Client: A lone tyrosine sits among the lysines and arginines of this mostly helical site on small ribosomal subunit protein bS20, from Verrucomicrobiota. What suits such a surface?

The target is: MPNIKSAKRRMRSDEVKQTRNRGVKSSLKTAERRLDDAIKDGKKETTVAALKDVNSSYDRAVKQGVVNASKASRKKSRLAKRVNAAV

The starting nanobody is: QVQLVETGGGLVQPGGSLRLSCTASGYTSGIDSSNWVRQAPGKGLEWLSGIEEDDGYTYYVDSVKGRFTISRDNAKNTLYLQMNSLQPDDTAVYFCARGYNYDGDPGDLDYWGQGTQVTVSS

Predicted structure:
């Protein structure tokens, strides 16, 4: 399949913002995966620690403007309920 | 290892309606949402709508609010997009995609279907 070259576009400010936001979202995703794994493993101490990490990551993401505050609050509430049901 | 298959695309007249379906097979982990994304000719990916896996909360981009409705049937592992009042600008390939949805960026979604073509034309 031939690829369309779309090179030389915009780069500057947009690239810097996208890279920073991607890093923040990557950290969120990593923290959530660790929580999922901890819940599956059934280890209470690990699960509680992973939940703290996820909550901190969401708080940081909100402060940096990457995630909407209402979305983060709802997600943190749901994750806490999920942890309480598992431990 | 999850497979997502979209169906329901086709040709429709302006003002018409279509319902897209996306059937999932296999196991999916490491996601929090199921989403619809489209790509118009010569354009980038545009996130349209998502539904949270844990509680069914729905999100829409403003341009489709009131016209498009996302829903799901968990017993059939199927995600739907009801599209009403379709206009030529809605012409695109429509994808279902799963992943973490933090800010509506399609680049964050990890699992993708092959897409189904929707063409709105007289």
């Amino acid at each position: 399949m031939p690829n369309i070259k779309s090179a030389k576009r915009r780069m500057r400010s947009d690239e810097v913002k996208q890279t920073r936001n991607r890093g923040v979202k990557s950290s969120l995703k990593t923290a959530e995966r660790r929580l999922d794994d901890a819940i599956k493993d059934g280890k209470k101490e690990t699960t509680v620690a992973a939940l703290k990490d996820v909550n901190s990551s969401y708080d940081r993401a909100v402060k940096q403007g990457v995630v909407n505050a209402s979305k983060a609050s709802r997600k943190k509430s749901r994750l806490a309920k999920r942890v309480n049901a598992a431990v | 290892q999850v497979q997502l298959v979209e169906t329901g695309g086709g040709l429709v007249q302006p003002g018409g309606s279509l319902r897209l379906s996306c059937t999932a097979s296999g196991y999916t982990s490491g996601i929090d949402s199921s989403n619809w994304v489209r790509q118009a000719p010569g354009k980038g990916l545009e996130w349209l709508s998502g539904i949270e896996e844990d509680d069914g909360y729905t999100y829409y981009v403003d341009s489709v609010k009131g016209r498009f409705t996302i829903s799901r049937d968990n017993a059939k592992n199927t995600l739907y997009l009801q599209m009403n009042s379709l206009q030529p600008d809605d012409t695109a390939v429509y994808f279902c995609a799963r992943g973490y949805n933090y800010d509506g960026d399609p680049g964050d979604l990890d699992y993708w279907g092959q897409g189904t073509q929707v063409t709105v034309s007289s």

Consultant: Every verdict here comes from a predicted interface, so structures and outcomes alike are computed, not measured. Numbering is sequential along each chain, not by an antibody scheme. Edits are always to the binder, and each mutant is built on, and compared with, the best design so far.

Client: In CDR3, Tyr100 touches target Lys29, Glu32 and Asp36, while Asn101 makes a backbone hydrogen bond with target Lys71. True or false: Tyr100→Ala + Asn101→Leu weakens predicted binding.

Consultant: True, it weakens. Leu101 keeps the backbone bond, but Ala100 only grazes Lys29 and the binder shifts, probably for want of the ring.

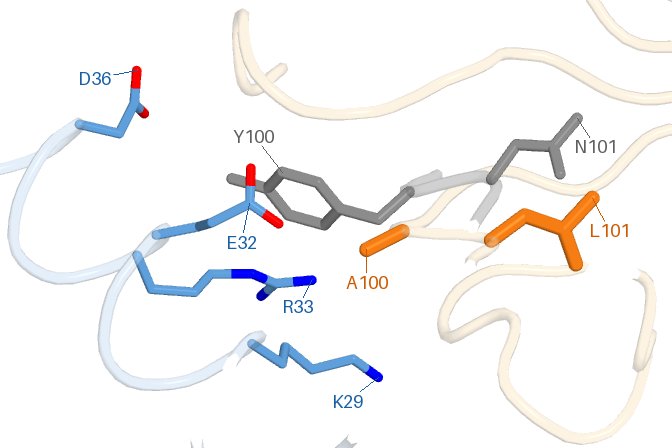
Tyr100→Ala + Asn101→Leu near target Lys29, Glu32 and Asp36, with old side chains gray, new ones orange and target residues blue. Dashes in these pictures mark polar contacts in a single prediction; only those that persist from model to model count as bonds in the text.

Client: CDR2's Tyr57 rests on target Arg74. Tyr102 nestles against target Lys25, Leu28, Val67 and that lone Tyr58, hydrogen-bonding to Glu32 and the Lys29 backbone. With Tyr57→Ser + Tyr102→Phe, would binding get stronger?

Consultant: No, it is predicted to weaken instead. Ser57 leaves Arg74, and Phe102 touches only Lys25, Leu28 and Lys29, without hydrogen bonds. Either loss could matter.

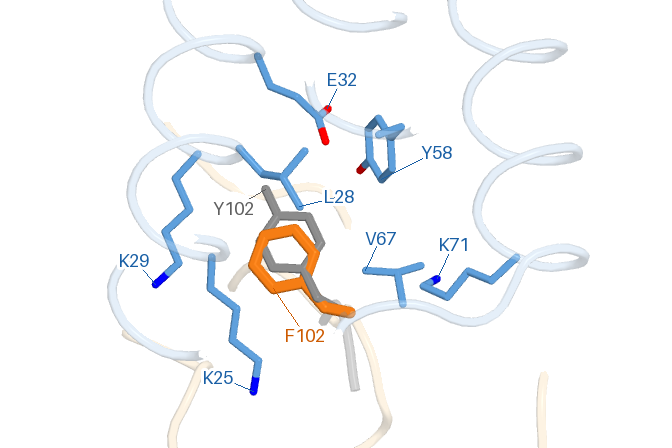
Tyr102→Phe among target Lys25, Leu28, Glu32 and Tyr58.

Client: Asp105 forms a salt bridge with target Lys25. In what direction, if any, would Tyr100→Asp + Tyr102→Phe + Asp105→Gly, which also changes both packed CDR3 tyrosines, move binding?

Consultant: Sharply downward in the prediction, with no reliable pose. Losing a ring, a hydroxyl and a salt bridge together is probably too much.

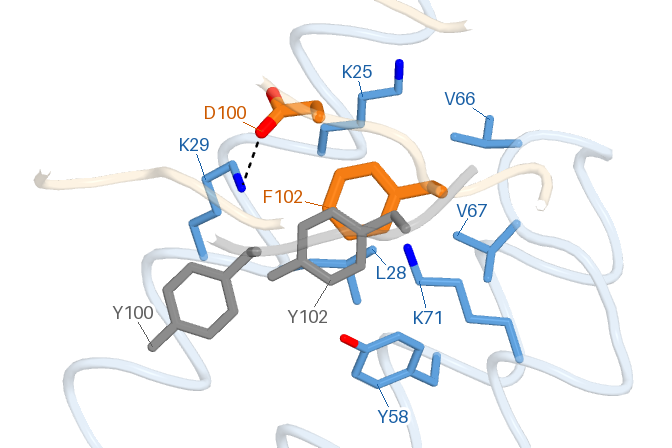
Tyr100→Asp + Tyr102→Phe near target Lys25, Lys29 and Tyr58.

Client: CDR1's Asp32 pairs with target Lys75 but lies near the like-charged Glu32; CDR3's Asp110 pairs with target Lys29 and Arg33. Is Asp32→Gly + Tyr102→Met + Asp110→Tyr a gain-of-binding mutant?

Consultant: No, it loses much predicted binding and has no trustworthy placement. Any relief from repulsion seems outweighed by the missing acids and ring.

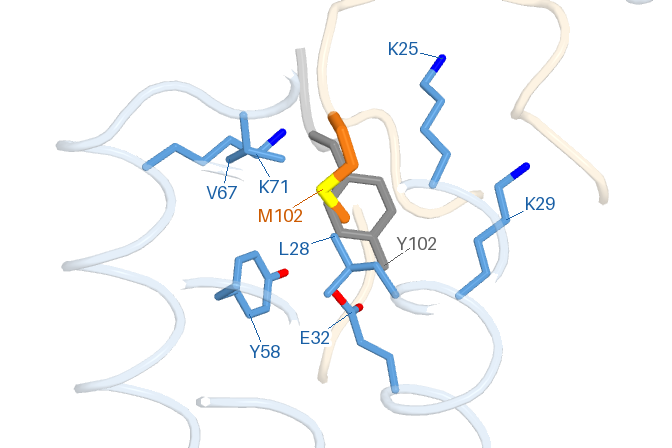
Tyr102→Met beside target Leu28, Tyr58 and Val67.

Client: Binder Tyr102 and Asp105 both contact target Lys25. Should Tyr102→Trp + Asp105→Lys go into affinity maturation?

Consultant: No; it seems to undermine modelled binding badly. No dependable pose emerges. Lys105 may repel Lys25, though this mutant cannot separate the two edits.

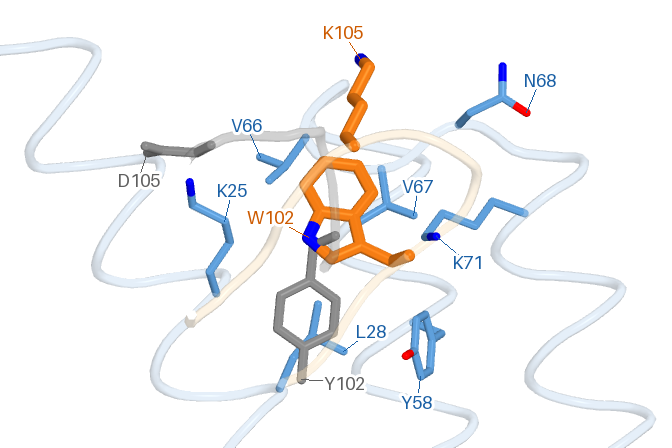
Tyr102→Trp + Asp105→Lys laid onto the earlier pose, near target Lys25 and Tyr58.

Client: Take Tyr57, on target Arg74, and Tyr102, beside target Tyr58, again. True or false: Tyr57→Gly + Tyr102→Phe makes a weaker predicted binder.

Consultant: True, it becomes weaker. Gly57 makes no lasting contact, while Phe102 touches target Lys25, Leu28, Lys29 and Val67 without hydrogen bonding. Lost packing and lost polar contacts may both contribute.

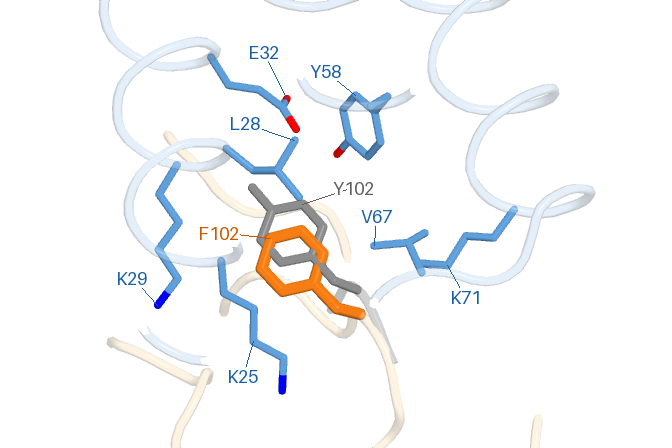
Tyr102→Phe beside target Lys29, Tyr58 and Val67.

Client: CDR1's Gly30 grazes target Asp36, Tyr102 occupies the Tyr58 patch, and CDR3's Gly107 has no regular partner. If the binder carried Gly30→Asn + Tyr102→Trp + Gly107→Asp, would binding strengthen?

Consultant: Yes, it is predicted to, and all three edits carry forward in the best design so far. Asn30 hydrogen-bonds to Asp36. Trp102 spans target Lys25, Leu28, Lys29, Tyr58 and Val67 and hydrogen-bonds to Tyr58, while Asp107 finds no steady partner. A broad ring with a hydrogen-bond donor plausibly suits this partly greasy patch, but no single edit can take the credit.

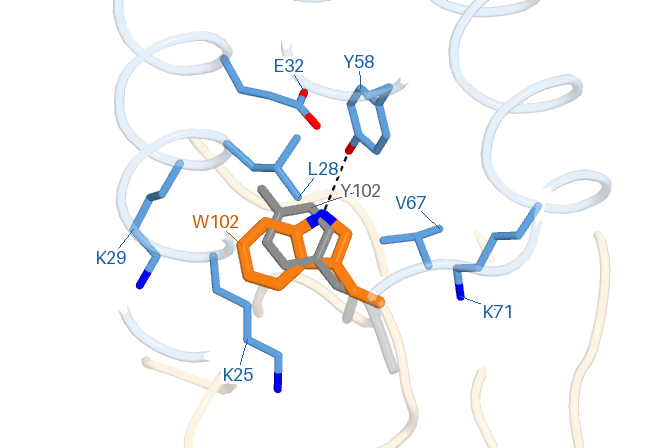
Tyr102→Trp among target Lys25, Leu28, Tyr58 and Val67.

Client: With Trp102 on that patch and Asn101 bonded to target Lys71, which way, if any, would Asn101→Ile + Trp102→Tyr move binding?

Consultant: Downward, as modelled. Ile101 retains the backbone bond, and Tyr102 covers the same residues but hydrogen-bonds to target Glu32 instead of Tyr58. Tryptophan may fit better, or isoleucine may carry its own cost.

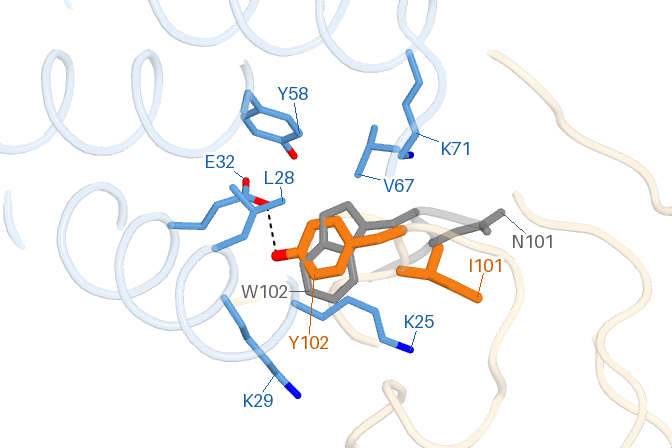
Asn101→Ile + Trp102→Tyr near target Glu32, Tyr58 and Lys71.

Client: Tyr100 lies against target Lys29 and Glu32, Trp102 bonds to Tyr58, and Asp107 is unpartnered. Does Tyr100→Ala + Trp102→Tyr + Asp107→Gly count as a gain of binding?

Consultant: No, it is a large predicted loss, with no convincing pose. Two edits merely restore starting residues, which casts suspicion on the missing ring at 100.

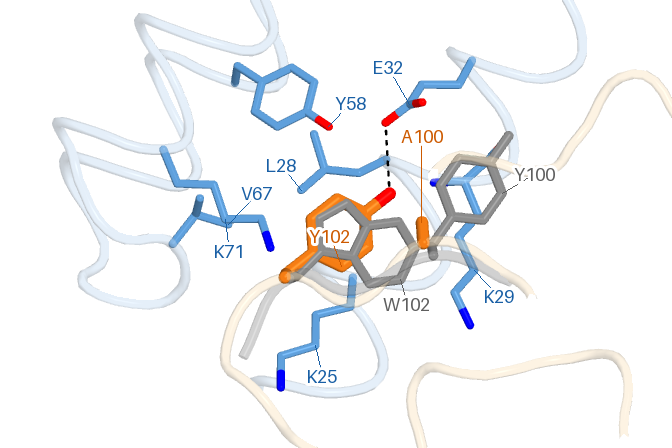
Tyr100→Ala + Trp102→Tyr near target Lys29, Glu32 and Tyr58.

Client: Asn30 bonds to target Asp36, and Tyr100 still meets Lys29 and Glu32. Does Asn30→Tyr + Tyr100→Phe belong in affinity maturation?

Consultant: Yes; it seems to boost computed binding, and both edits join the best design so far. Tyr30 lies along target Glu32, Arg33 and Asp36, hydrogen-bonds to Glu32 and Lys75, and makes a backbone bond with Arg33. Phe100 adds Arg33 to the old packing. Together the rings probably cover this helix more fully.

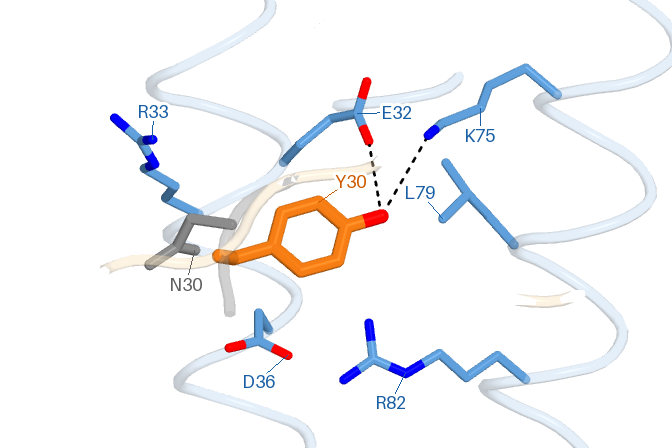
Asn30→Tyr among target Glu32, Arg33, Asp36 and Lys75.

Client: CDR2's Asp54 pairs with target Arg78, and Phe100 covers that helix. True or false: Asp54→Tyr + Phe100→Gln weakens expected binding.

Consultant: True, greatly. Tyr54 touches Arg78 without a salt bridge, and Gln100 hydrogen-bonds to target Lys75. The binder moves and Tyr30 loses contacts, suggesting that the rings at 30 and 100 support each other.

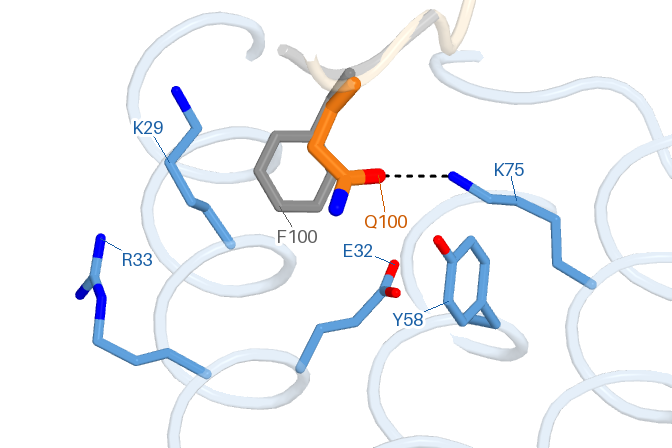
Phe100→Gln near target Lys29, Glu32 and Lys75.

Client: CDR2's Glu52 bridges target Arg74 and Arg78; CDR3's Tyr111 just brushes target Arg33. Would Glu52→Trp + Tyr111→Arg make binding stronger?

Consultant: No, the prediction is far weaker, and the placement uncertain. Removing an acid and adding a base probably suits these arginines poorly.

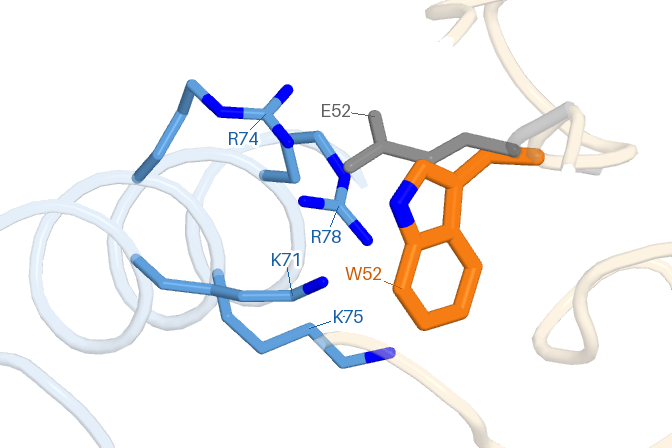
Glu52→Trp laid onto the earlier pose, beside target Arg74 and Arg78.

Client: Tyr30 links target Glu32 and Lys75, and Asn101 has its backbone bond with Lys71. Where, if anywhere, would Tyr30→Trp + Asn101→Tyr take binding?

Consultant: Steeply downward in the model, leaving no credible pose. Tryptophan lacks Tyr30's hydroxyl, and either larger side chain might crowd the interface.

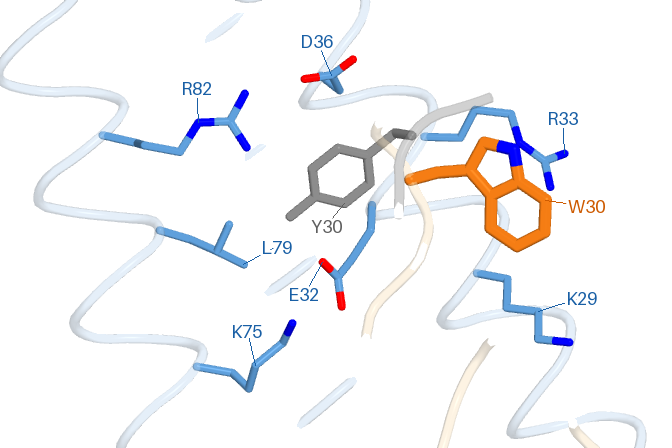
Tyr30→Trp near target Glu32, Arg33 and Lys75.

Client: Asp103 pairs with target Lys25, and Asp110 with Lys29 and Arg33. Should Asp103→Phe + Asp110→Ala be considered a gain-of-binding mutant?

Consultant: No, predicted binding falls heavily. The pose is unresolved, but neither replacement can form a salt bridge, which likely explains the loss.

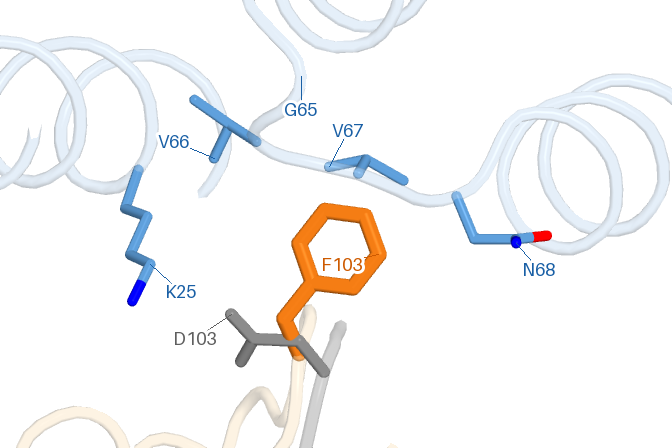
Asp103→Phe near target Lys25, Val66 and Val67.

Client: Tyr30 and Phe100 rest on target Glu32 and Arg33, and Trp102 on the Tyr58 patch. Should Tyr30→Asp + Phe100→Asp + Trp102→Tyr enter affinity maturation?

Consultant: No; it seems to undermine predicted binding severely. Tyr102 keeps most of the packing, but Asp30 only skims target Arg82, and Asp100 pairs with target Lys75 while approaching the negative Glu32. Even on this basic target, acids appear poor substitutes for these rings.

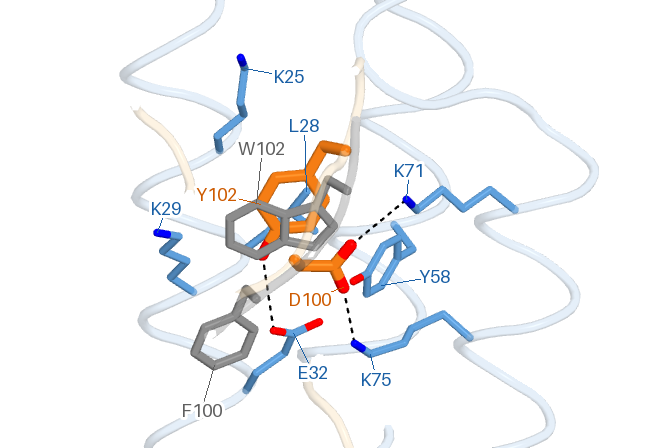
Phe100→Asp + Trp102→Tyr near target Glu32, Tyr58 and Lys75.

Client: CDR2's Asp55 bridges target Arg74 and Arg78, as Asp110 does Lys29 and Arg33. True or false: Asp55→Gln + Asp110→Tyr weakens modelled binding.

Consultant: True, by a wide margin, and no clear pose remains. Neutralizing both acids probably loosens two separate anchors.

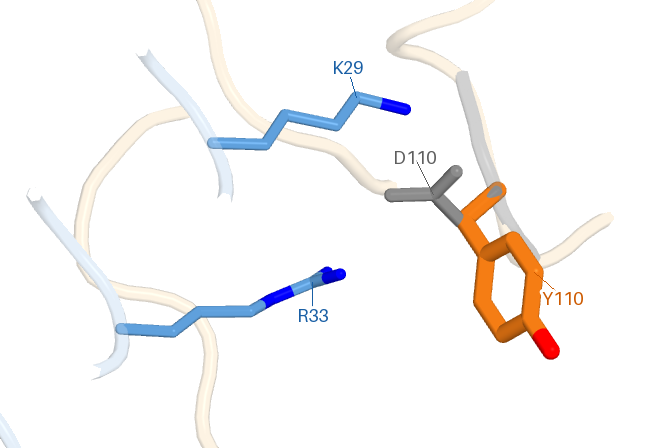
Asp110→Tyr laid onto the earlier pose, beside target Lys29 and Arg33.

Client: CDR1's Ser29 touches target Arg33, and Asn101 bonds with Lys71. If the binder carried Ser29→Trp + Asn101→Tyr, would it bind more strongly?

Consultant: No, it is expected to bind far more weakly. Both contacts survive and new salt bridges appear elsewhere, so the contacts don't explain this result.

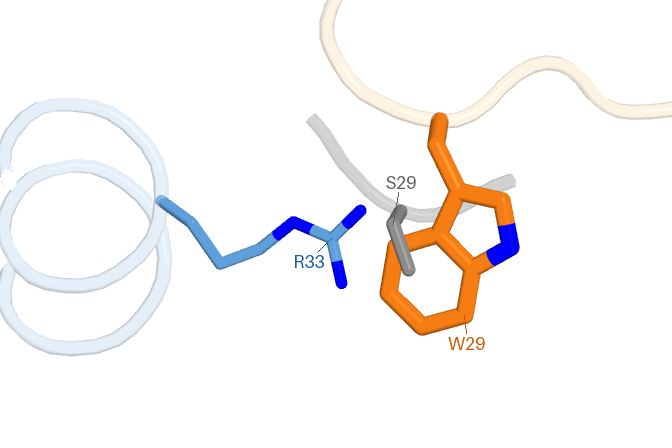
Ser29→Trp beside target Arg33.

Client: Tyr30 bonds to target Glu32 and Lys75, Asp55 to Arg74 and Arg78, and Trp102 to Tyr58. In what direction, if any, would Tyr30→Asn + Asp55→Arg + Trp102→Glu move binding?

Consultant: Far downward, by prediction, without a reliable placement. Two rings disappear and Arg55 would face positive charges; any of these could be responsible.

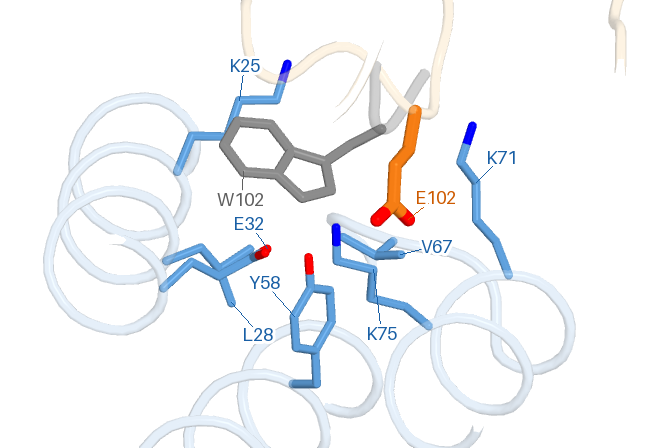
Trp102→Glu laid onto the earlier pose, near target Leu28, Tyr58 and Val67.

Client: Which design is best overall?

Consultant: The one carrying Gly30→Tyr + Tyr100→Phe + Tyr102→Trp + Gly107→Asp relative to the start. Its predicted binding is far better than the original's, and its interface is confidently modelled.

Its sequence is: QVQLVETGGGLVQPGGSLRLSCTASGYTSYIDSSNWVRQAPGKGLEWLSGIEEDDGYTYYVDSVKGRFTISRDNAKNTLYLQMNSLQPDDTAVYFCARGFNWDGDPDDLDYWGQGTQVTVSS

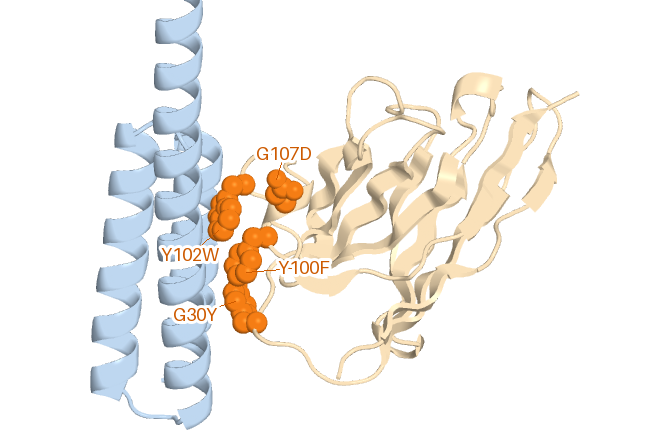
The whole final complex, target pale blue and binder pale orange, with side chains that differ from the start as orange spheres.

Client: So what does this target want from a binder?

Consultant: The predictions favor aromatic rings flanked by acids, though no edit is tested alone. Binder Trp102 covers the patch around target Leu28, Tyr58 and Val67, while Tyr30 and Phe100 lie on the helix bearing Glu32 and Arg33.

Among the binder's acids, Glu52, Asp54 and Asp55 meet the target's Arg74 and Arg78 pair, supported by binder Tyr57 and Tyr59. Asp103, Asp105 and Asp108 surround target Lys25, Asp110 holds target Lys29 and Arg33, and Asp32 pairs with target Lys75.

The predictions also favor keeping binder Ser29 and Asn101, for less clear reasons. They disfavor stripping the rings, neutralizing or reversing the paired acids, and putting acids at 30 and 100, where the target has negative charges of its own.